The target is a DUF2867 domain-containing protein from Pseudomonadota.

Target sequence: MMKVIAAELPSHSALLKRVGALDFLDCYRVESVLEPRQAADIITDFPLWARSLIYVRNAITSPFGLSKNGPIAEDKVGFFPVESDSDSELIAGFNDKHLDFRVSVMSHQGHVYLATWVHPNNMAGTLYLNAILPFHIVIARNALMRVGSHCSRVRHEHLGKEKRS

Starting nanobody, numbered sequentially along the chain: QVQLQESGGGLVQAGGSLRLSCAASAALSSIGNVGWYRQAPGKERAAAAAAVGGVSKPAADSVKGRFTISRDNAKNTVYLQMNSLKPEDTAVYYCAAQVRVPYFEGYWGQGTQVTVSS

Computed backbone of the complex, before any changes:
Amino acid sequence: MMKVIAAELPSHSALLKRVGALDFLDCYRVESVLEPRQAADIITDFPLWARSLIYVRNAITSPFGLSKNGPIAEDKVGFFPVESDSDSELIAGFNDKHLDFRVSVMSHQGHVYLATWVHPNNMAGTLYLNAILPFHIVIARNALMRVGSHCSRVRHEHLGKEKRS
Amino acid sequence: QVQLQESGGGLVQAGGSLRLSCAASAALSSIGNVGWYRQAPGKERAAAAAAVGGVSKPAADSVKGRFTISRDNAKNTVYLQMNSLKPEDTAVYYCAAQVRVPYFEGYWGQGTQVTVSS
Repeated sequence: MMKVIAAELPSHSALLKRVGALDFLDCYRVESVLEPRQAADIITDFPLWARSLIYVRNAITSPFGLSKNGPIAEDKVGFFPVESDSDSELIAGFNDKHLDFRVSVMSHQGHVYLATWVHPNNMAGTLYLNAILPFHIVIARNALMRVGSHCSRVRHEHLGKEKRS
Repeated sequence: QVQLQESGGGLVQAGGSLRLSCAASAALSSIGNVGWYRQAPGKERAAAAAAVGGVSKPAADSVKGRFTISRDNAKNTVYLQMNSLKPEDTAVYYCAAQVRVPYFEGYWGQGTQVTVSS
């Protein structure tokens, strides 16, 4: 079953060290056995319609002086510099003058979790966060649906190959 | 609009305990993360404890094991239990909460003074 549902951030997440009481935090999960890096690659491989939403988001944020491409980094998933990459959790993101953010991709008990943390540094960051929030929800939930479907698609391909042989 | 009102501050001797309360004007179920911040004279406001994602956590190692945050949704109240108080804990303590509906927005209380004497 590939339902994406809202979830609590797992208590062992390294992201928890960063999150304050006034910060934005959400978390979603989907049934999947993928490792964090595999899932993160799927999550950041946006379909065309999601790329269009990102272009709209970037156009809205351009007057705020936010970076459209993210900082230069040796290791990235999509635009996001990787901060840490372990067997159970990958954390990526960066700090900006208006807001700091990280995404966490976790494998835990047969599920993949996607959590997003944002700390607005000023009123402009808070306004930006509120402006992009509906886009974020749609993109994040779709990304996890693709993670869940990847597991299901792999199972179908494996079963089909066995039947042919 | 959410209003937060702190109480329970005061003067306490080193090694003592104090329990701060924060009454919220809205149901805590509509409030996401809650926490306590403190500001010592001449310093920036810093986190003291937080309840985030269903997990209570101390903000720093210096208060670990001494400060415990809890919430009582039935009373719309957030608590900070402070044990083994030290003079460096002297500060104004602020209750803070974010509201998740209709907008992401943060709220602060007015603050309550805690003074720990030697």

All structures and binding outcomes here are computed, and none has been tested by experiment.

## Design 1: CDR2 and CDR3

G53I+F104H is predicted to bind worse than the starting nanobody, the first incumbent. Binder G53 grazes target E8, L9 and L25, while F104 rests against target D23, F24 and L129 and hydrogen-bonds to N130 through its backbone. The mutant cannot be placed reliably. Crowding at 53 or the more polar ring at 104 could be responsible.

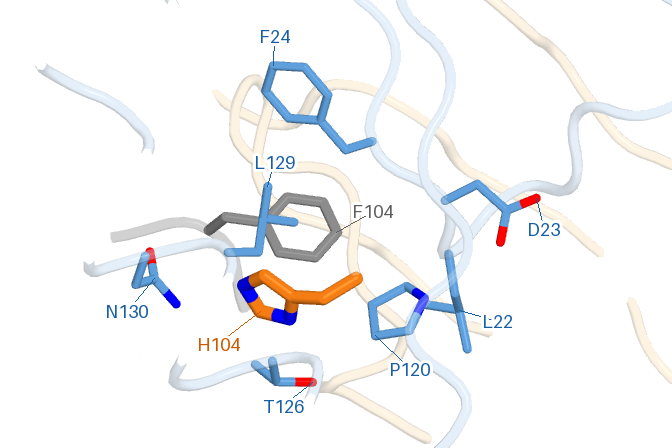
F104H overlaid on the incumbent's pose near target D23, F24 and L129, with the old side chain gray, the new one orange and target residues blue. Throughout, dashed lines are the polar contacts of just the one model drawn; the text follows the consensus of the predictions, so the two can differ.

## Design 2: CDR1 and CDR3

G35T+A96P+Y107V is a poorer predicted binder. In the incumbent, binder A96 sits against target L22, with G35 and Y107 just reaching target A21 and L22, respectively. No credible complex emerges. Proline may distort the backbone leading into CDR3, but its effect is not isolated.

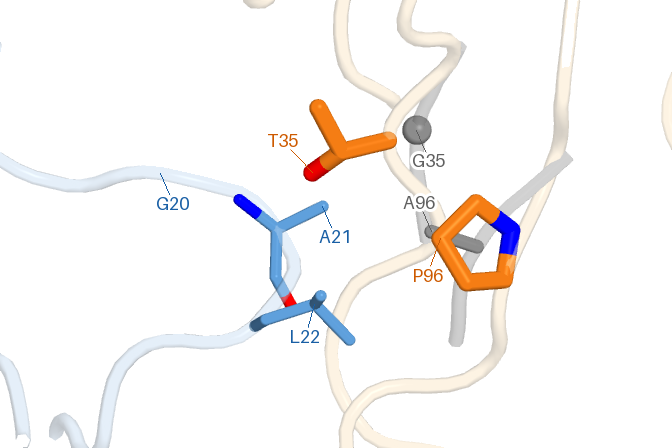
G35T and A96P overlaid on the incumbent's pose beside target G20, A21 and L22.

## Design 3: all three CDRs

V34G+G54Y+Q98E is computed to be unfavorable. Binder V34 skims target A21, Q98 skims target A21 to D23, and the G54 backbone hydrogen-bonds to target E8. The mutant's position is uncertain. A glutamate near target D23 could be repelled, though either other mutation might also do harm.

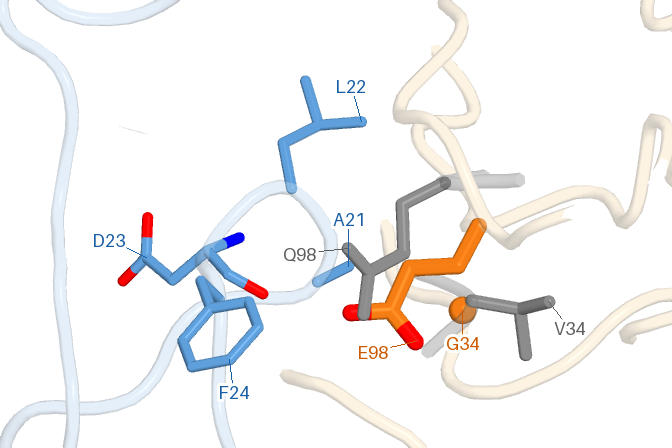
Q98E and V34G overlaid on the incumbent's pose near target A21 to F24.

## Design 4: position 54

G54Y alone is expected to hurt binding. The model no longer settles on a complex, so the backbone hydrogen bond to target E8 cannot be confirmed. This part of CDR2 may need glycine's flexibility or lack room for a ring. The mutation could by itself account for design 3.

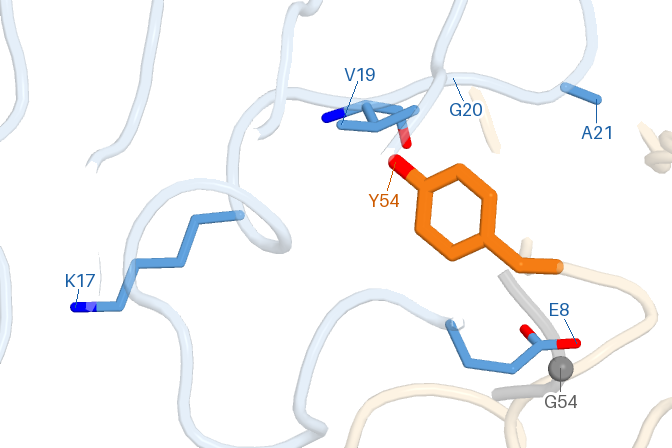
G54Y overlaid on the incumbent's pose near target E8, K17 and V19.

## Design 5: positions 35, 50 and 104

G35V+A50L+F104Y is predicted to bind worse. Binder G35 and A50 both lie at the edge of contact with target A21, and the mutant has no dependable binding mode. Larger side chains may crowd A21, or the added hydroxyl may suit the site by target F24 and L129 poorly.

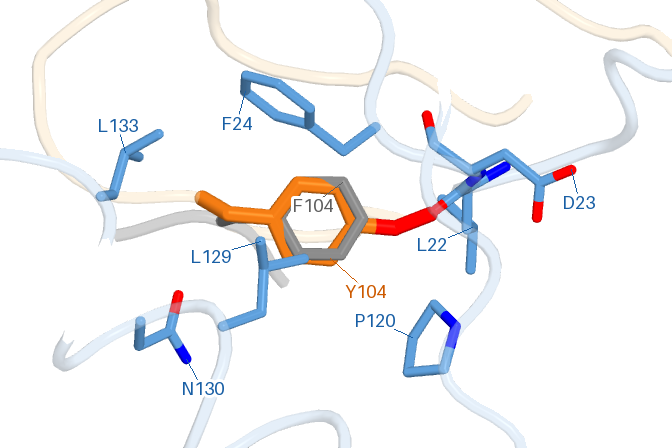
F104Y with target D23, F24, L129 and N130.

## Design 6: positions 34 and 35

V34L+G35I gives a poorer predicted binder. Both original residues brush target A21, and the enlarged pair yields no trustworthy complex. Every replacement of binder G35 so far has fared badly, suggesting tight space, although each came with other mutations.

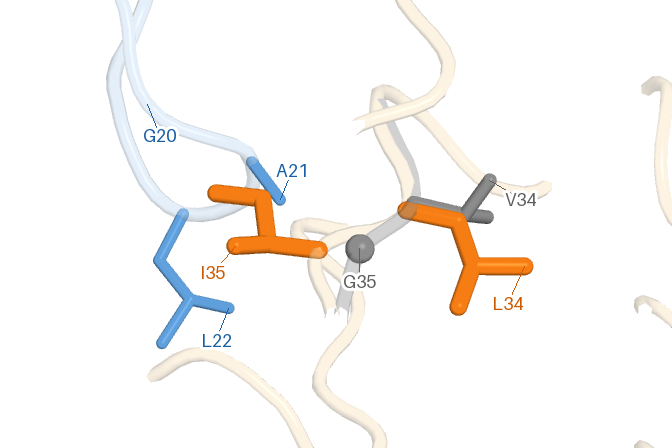
G35I and V34L overlaid on the incumbent's pose beside target G20, A21 and L22.

## Design 7: position 107

Y107H leaves predicted binding about the same, and the incumbent stays. Binder Y107 only grazes target L22, and histidine makes no consistent contact. The position appears peripheral.

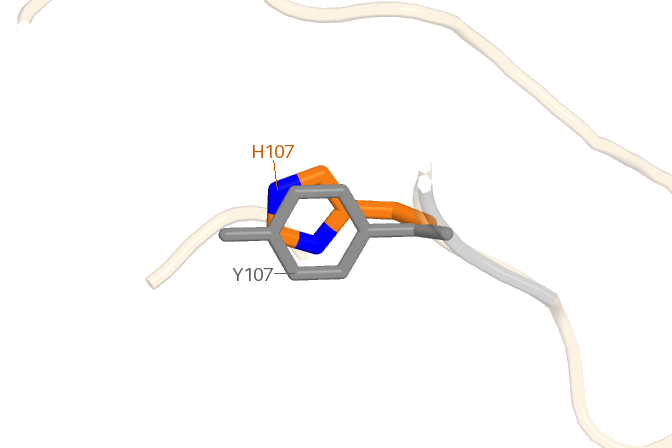
Y107H, with no target residue near enough to draw.

## Design 8: along CDR3

A96T+Y103P+G106D is computed to be unfavorable. Binder A96 meets target L22 directly, while G106 and Y103 lightly touch target L22 and N130, respectively. The mutant cannot be positioned with confidence. Polar groups beside the leucine, or a proline reshaping the loop, are possible causes.

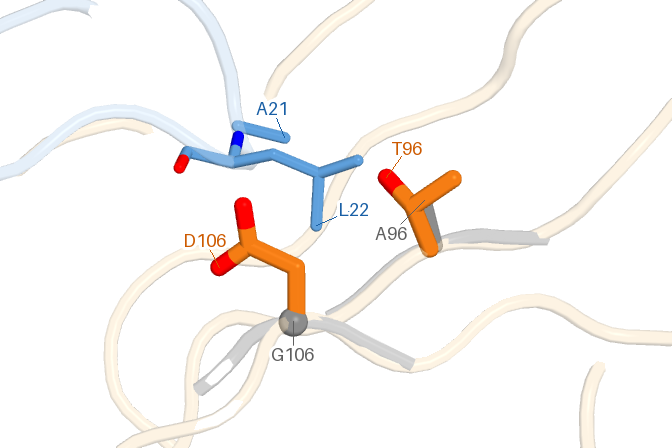
A96T and G106D overlaid on the incumbent's pose next to target A21 and L22.

## Design 9: position 98

Q98A is predicted to bind far better and becomes the incumbent. The glutamine made only glancing contact with target A21, L22 and D23, whereas alanine nestles against L22. Binder R100 also gains contact with target D26. Removing a long side chain plausibly lets CDR3 sit closer to this target loop.

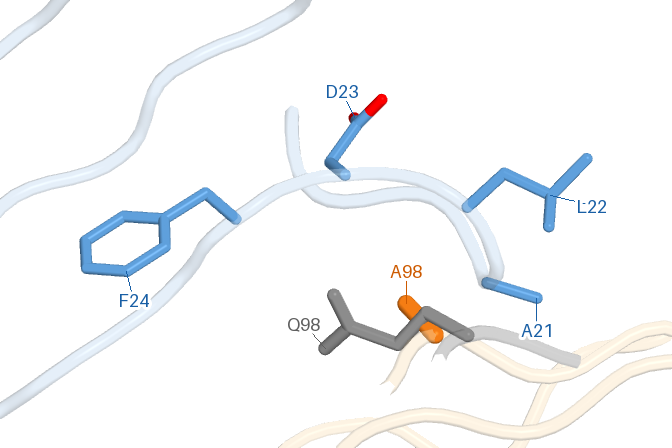
Q98A beside target A21, L22, D23 and F24.

## Design 10: positions 34 and 104

V34W+F104W is a poorer predicted binder than the new incumbent. Binder W34 still only skims target A21, and W104 keeps the contacts with target D23, F24, L129 and N130. Elsewhere, binder Y37 gains a hydrogen bond to the target A21 backbone, and R100 loses its contact with target D26. These small shifts do not clearly explain the decline.

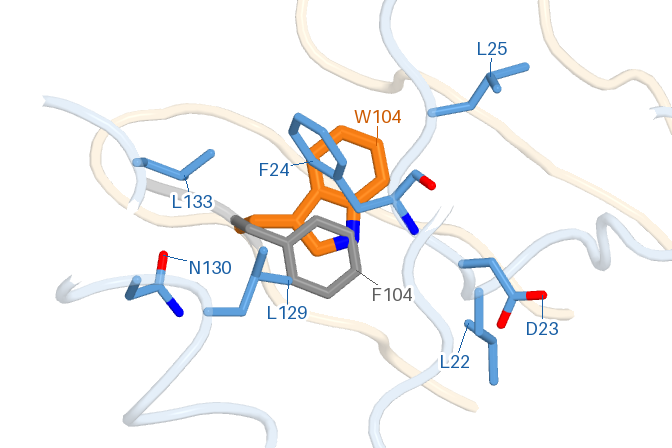
F104W among target D23, F24, L129 and N130.

## Design 11: positions 33 and 57

N33H+K57Y is predicted to bind far worse. Binder N33 hydrogen-bonds to the backbone of target D23, and K57 to that of target L16 and V19. The new rings still reach the target, H33 at V19, A21 and L25 and Y57 at L16 and K17, but those bonds are gone. Surface contact seems a poor substitute for them, though the two losses cannot be weighed separately.

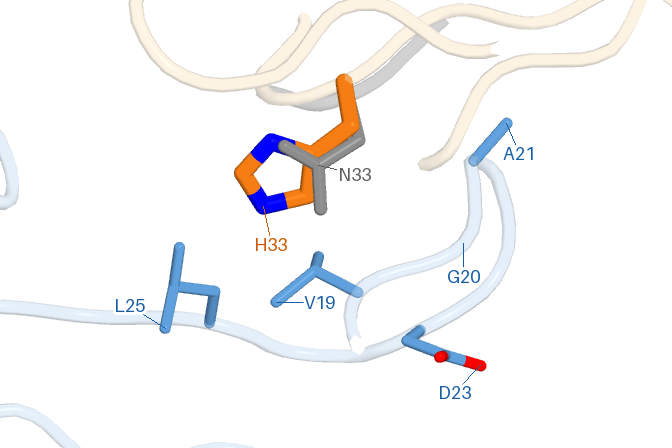
N33H near target V19, A21, D23 and L25.

## Design 12: isoleucine at 100

R100I is computed to be roughly neutral, so it is not kept. Binder R100 lies against target F24 and D26 and hydrogen-bonds to the target L25 backbone. Isoleucine retains only the F24 contact, which suggests that the polar interactions are dispensable.

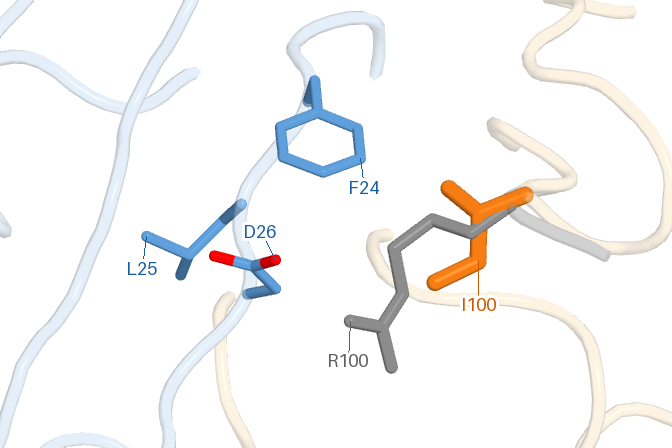
R100I with target F24, L25 and D26.

## Design 13: lysine at 100

R100K is also expected to make little difference, and the incumbent stands. Lysine preserves the contact with target F24 and the bond to the L25 backbone, but loses D26. Contact with F24 is what arginine, isoleucine and lysine share.

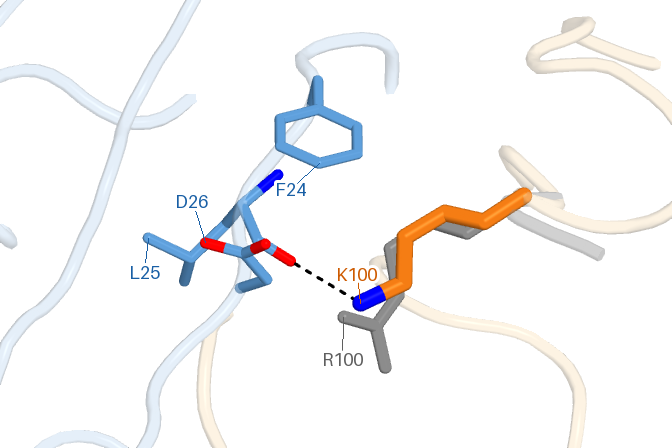
R100K with target F24, L25 and D26.

## Design 14: position 104

F104A is expected to hurt binding greatly. Without the ring that lies against target D23, F24 and L129, no convincing complex forms. Because this is a single mutation, it is good evidence that binder F104 anchors the modelled interface.

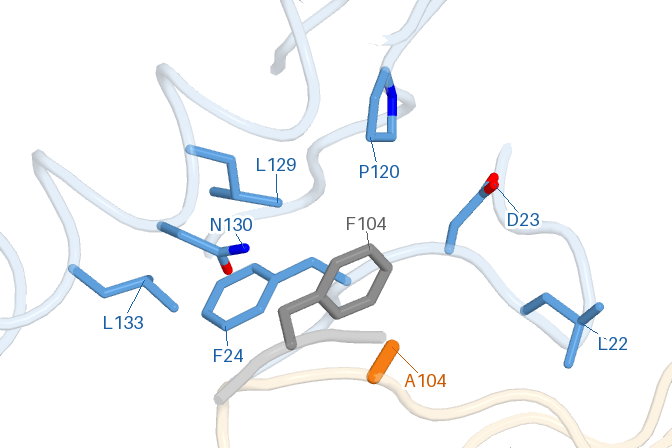
F104A near target D23, F24, L129 and N130.

## Design 15: positions 52, 98 and 104

V52I+A98R+F104L is a far poorer predicted binder. In the incumbent, V52 contacts target L16 and V19, A98 contacts target L22, and F104 sits by target F24 and L129. The mutant's placement is unresolved. Arginine may be too long for position 98, and leucine may not replace the flat ring.

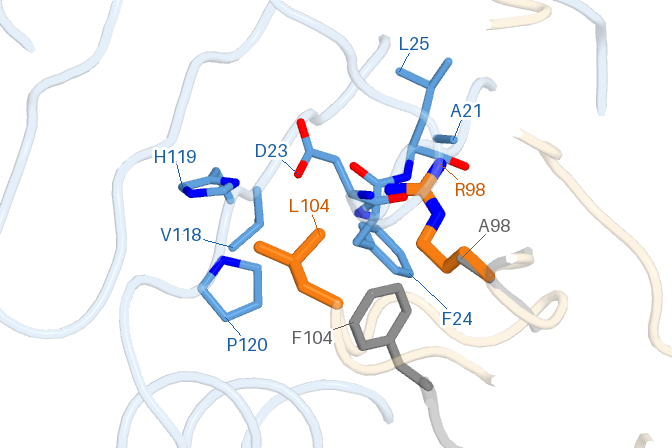
F104L and A98R overlaid on the incumbent's pose near target A21, D23, F24 and P120.

## Design 16: positions 52 and 100

V52I+R100F is predicted to bind better and takes over as the incumbent. Binder I52 keeps the contacts with target L16 and V19. F100 gives up target D26 and the backbone hydrogen bond but lies against target F24 and L25. Binder G54 regains its backbone bond to target E8, while K57 contacts target L16 and bonds to the K17 backbone.

A closer hydrophobic fit may explain the gain, although neither mutation is tested alone. V52I now looks an unlikely cause of the outcome of design 15.

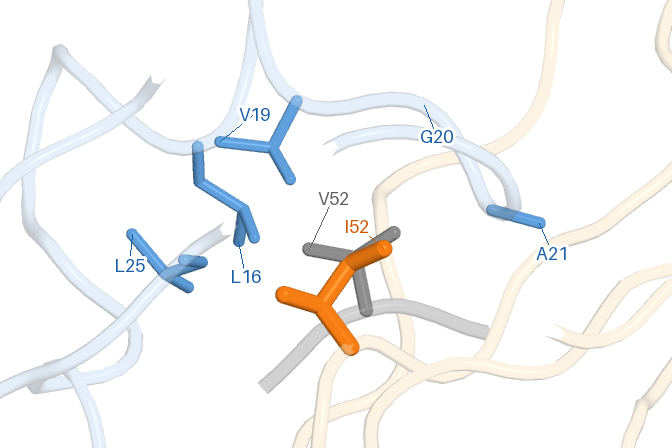
V52I beside target L16, V19, G20 and A21.

## Design 17: positions 55 and 98

V55G+A98R is computed to be strongly unfavorable. It removes the binder side chain that covers target S11 and L16 and puts a long, charged one where alanine meets target L22. No reliable complex results. A98R has now appeared in both this design and design 15, which makes it suspect, but losing V55 may matter too.

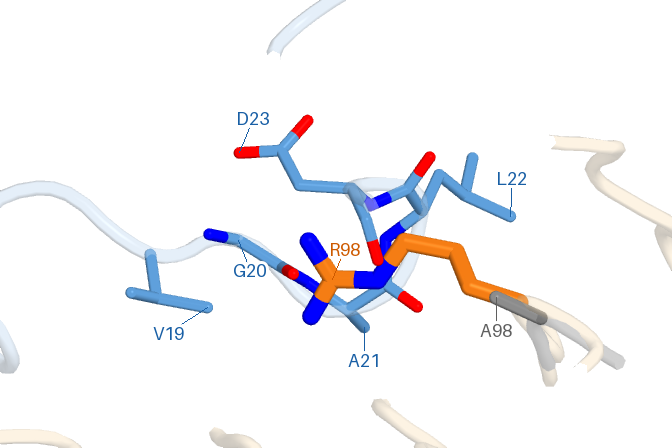
A98R overlaid on the incumbent's pose near target V19 to D23.

## Design 18: positions 56, 98 and 106

S56I+A98S+G106N is a better predicted binder and becomes the incumbent. Binder S98 keeps the contact with target L22 and adds a hydrogen bond to the A21 backbone. Where G106 only grazed target L22, N106 presses against it and bonds to its backbone. I56, like the serine before it, hardly reaches target L16. Binder Y37 gains contact with target L22, while K57 no longer rests on target L16.

Short polar side chains pairing with the target backbone are the likeliest source of the gain, though no mutation is isolated.

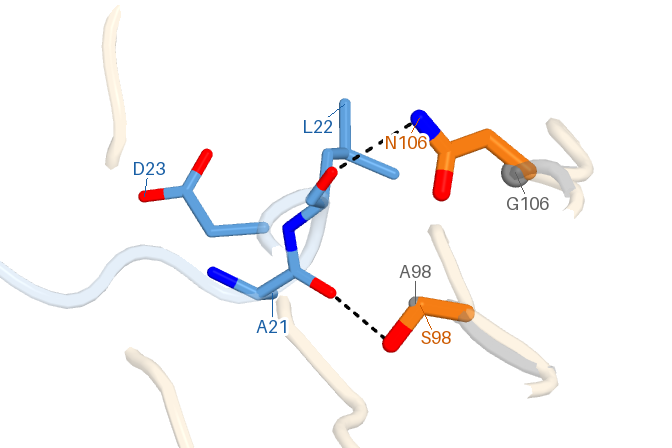
A98S and G106N beside target A21, L22 and D23.

## What the predictions favor

The best design overall is design 18, which differs from the start by V52I+S56I+Q98S+R100F+G106N. It is predicted to bind far better than the starting nanobody, with moderate confidence in the modelled interface.

Final sequence: QVQLQESGGGLVQAGGSLRLSCAASAALSSIGNVGWYRQAPGKERAAAAAAIGGVIKPAADSVKGRFTISRDNAKNTVYLQMNSLKPEDTAVYYCAASVFVPYFENYWGQGTQVTVSS

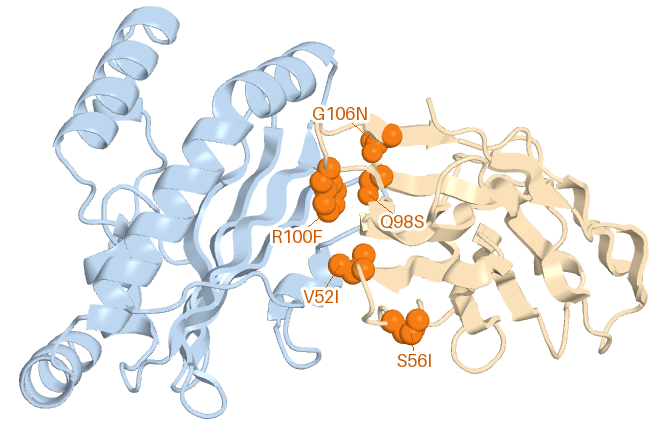
The final complex, with the target pale blue, the binder pale orange and side chains that differ from the start as orange spheres.

The predictions favor a binder that wraps the target's V19 to D23 loop, surrounding L22 and hydrogen-bonding to the backbone. Binder Y37, A96, S98, N106 and W108 enclose L22, while N33, K57, S98 and N106 supply the backbone bonds. Position 98 does best with a small side chain, alanine or serine.

Hydrophobic contacts flank this loop. Phenylalanine is favored at binder 104, against target F24, P120 and L129, and every design that replaces it fares worse. Position 100 is more tolerant, with phenylalanine covering target F24 and L25 in the best design. On the other side, aliphatic I52 and V55 cover target L16, and G54 bonds to target E8.

The clearest things to avoid are removing the ring at 104 and placing tyrosine at 54. Evidence from combined mutations also argues against enlarging G35, putting long charged residues at 98, and trading the hydrogen bonds of N33 and K57 for aromatic contact.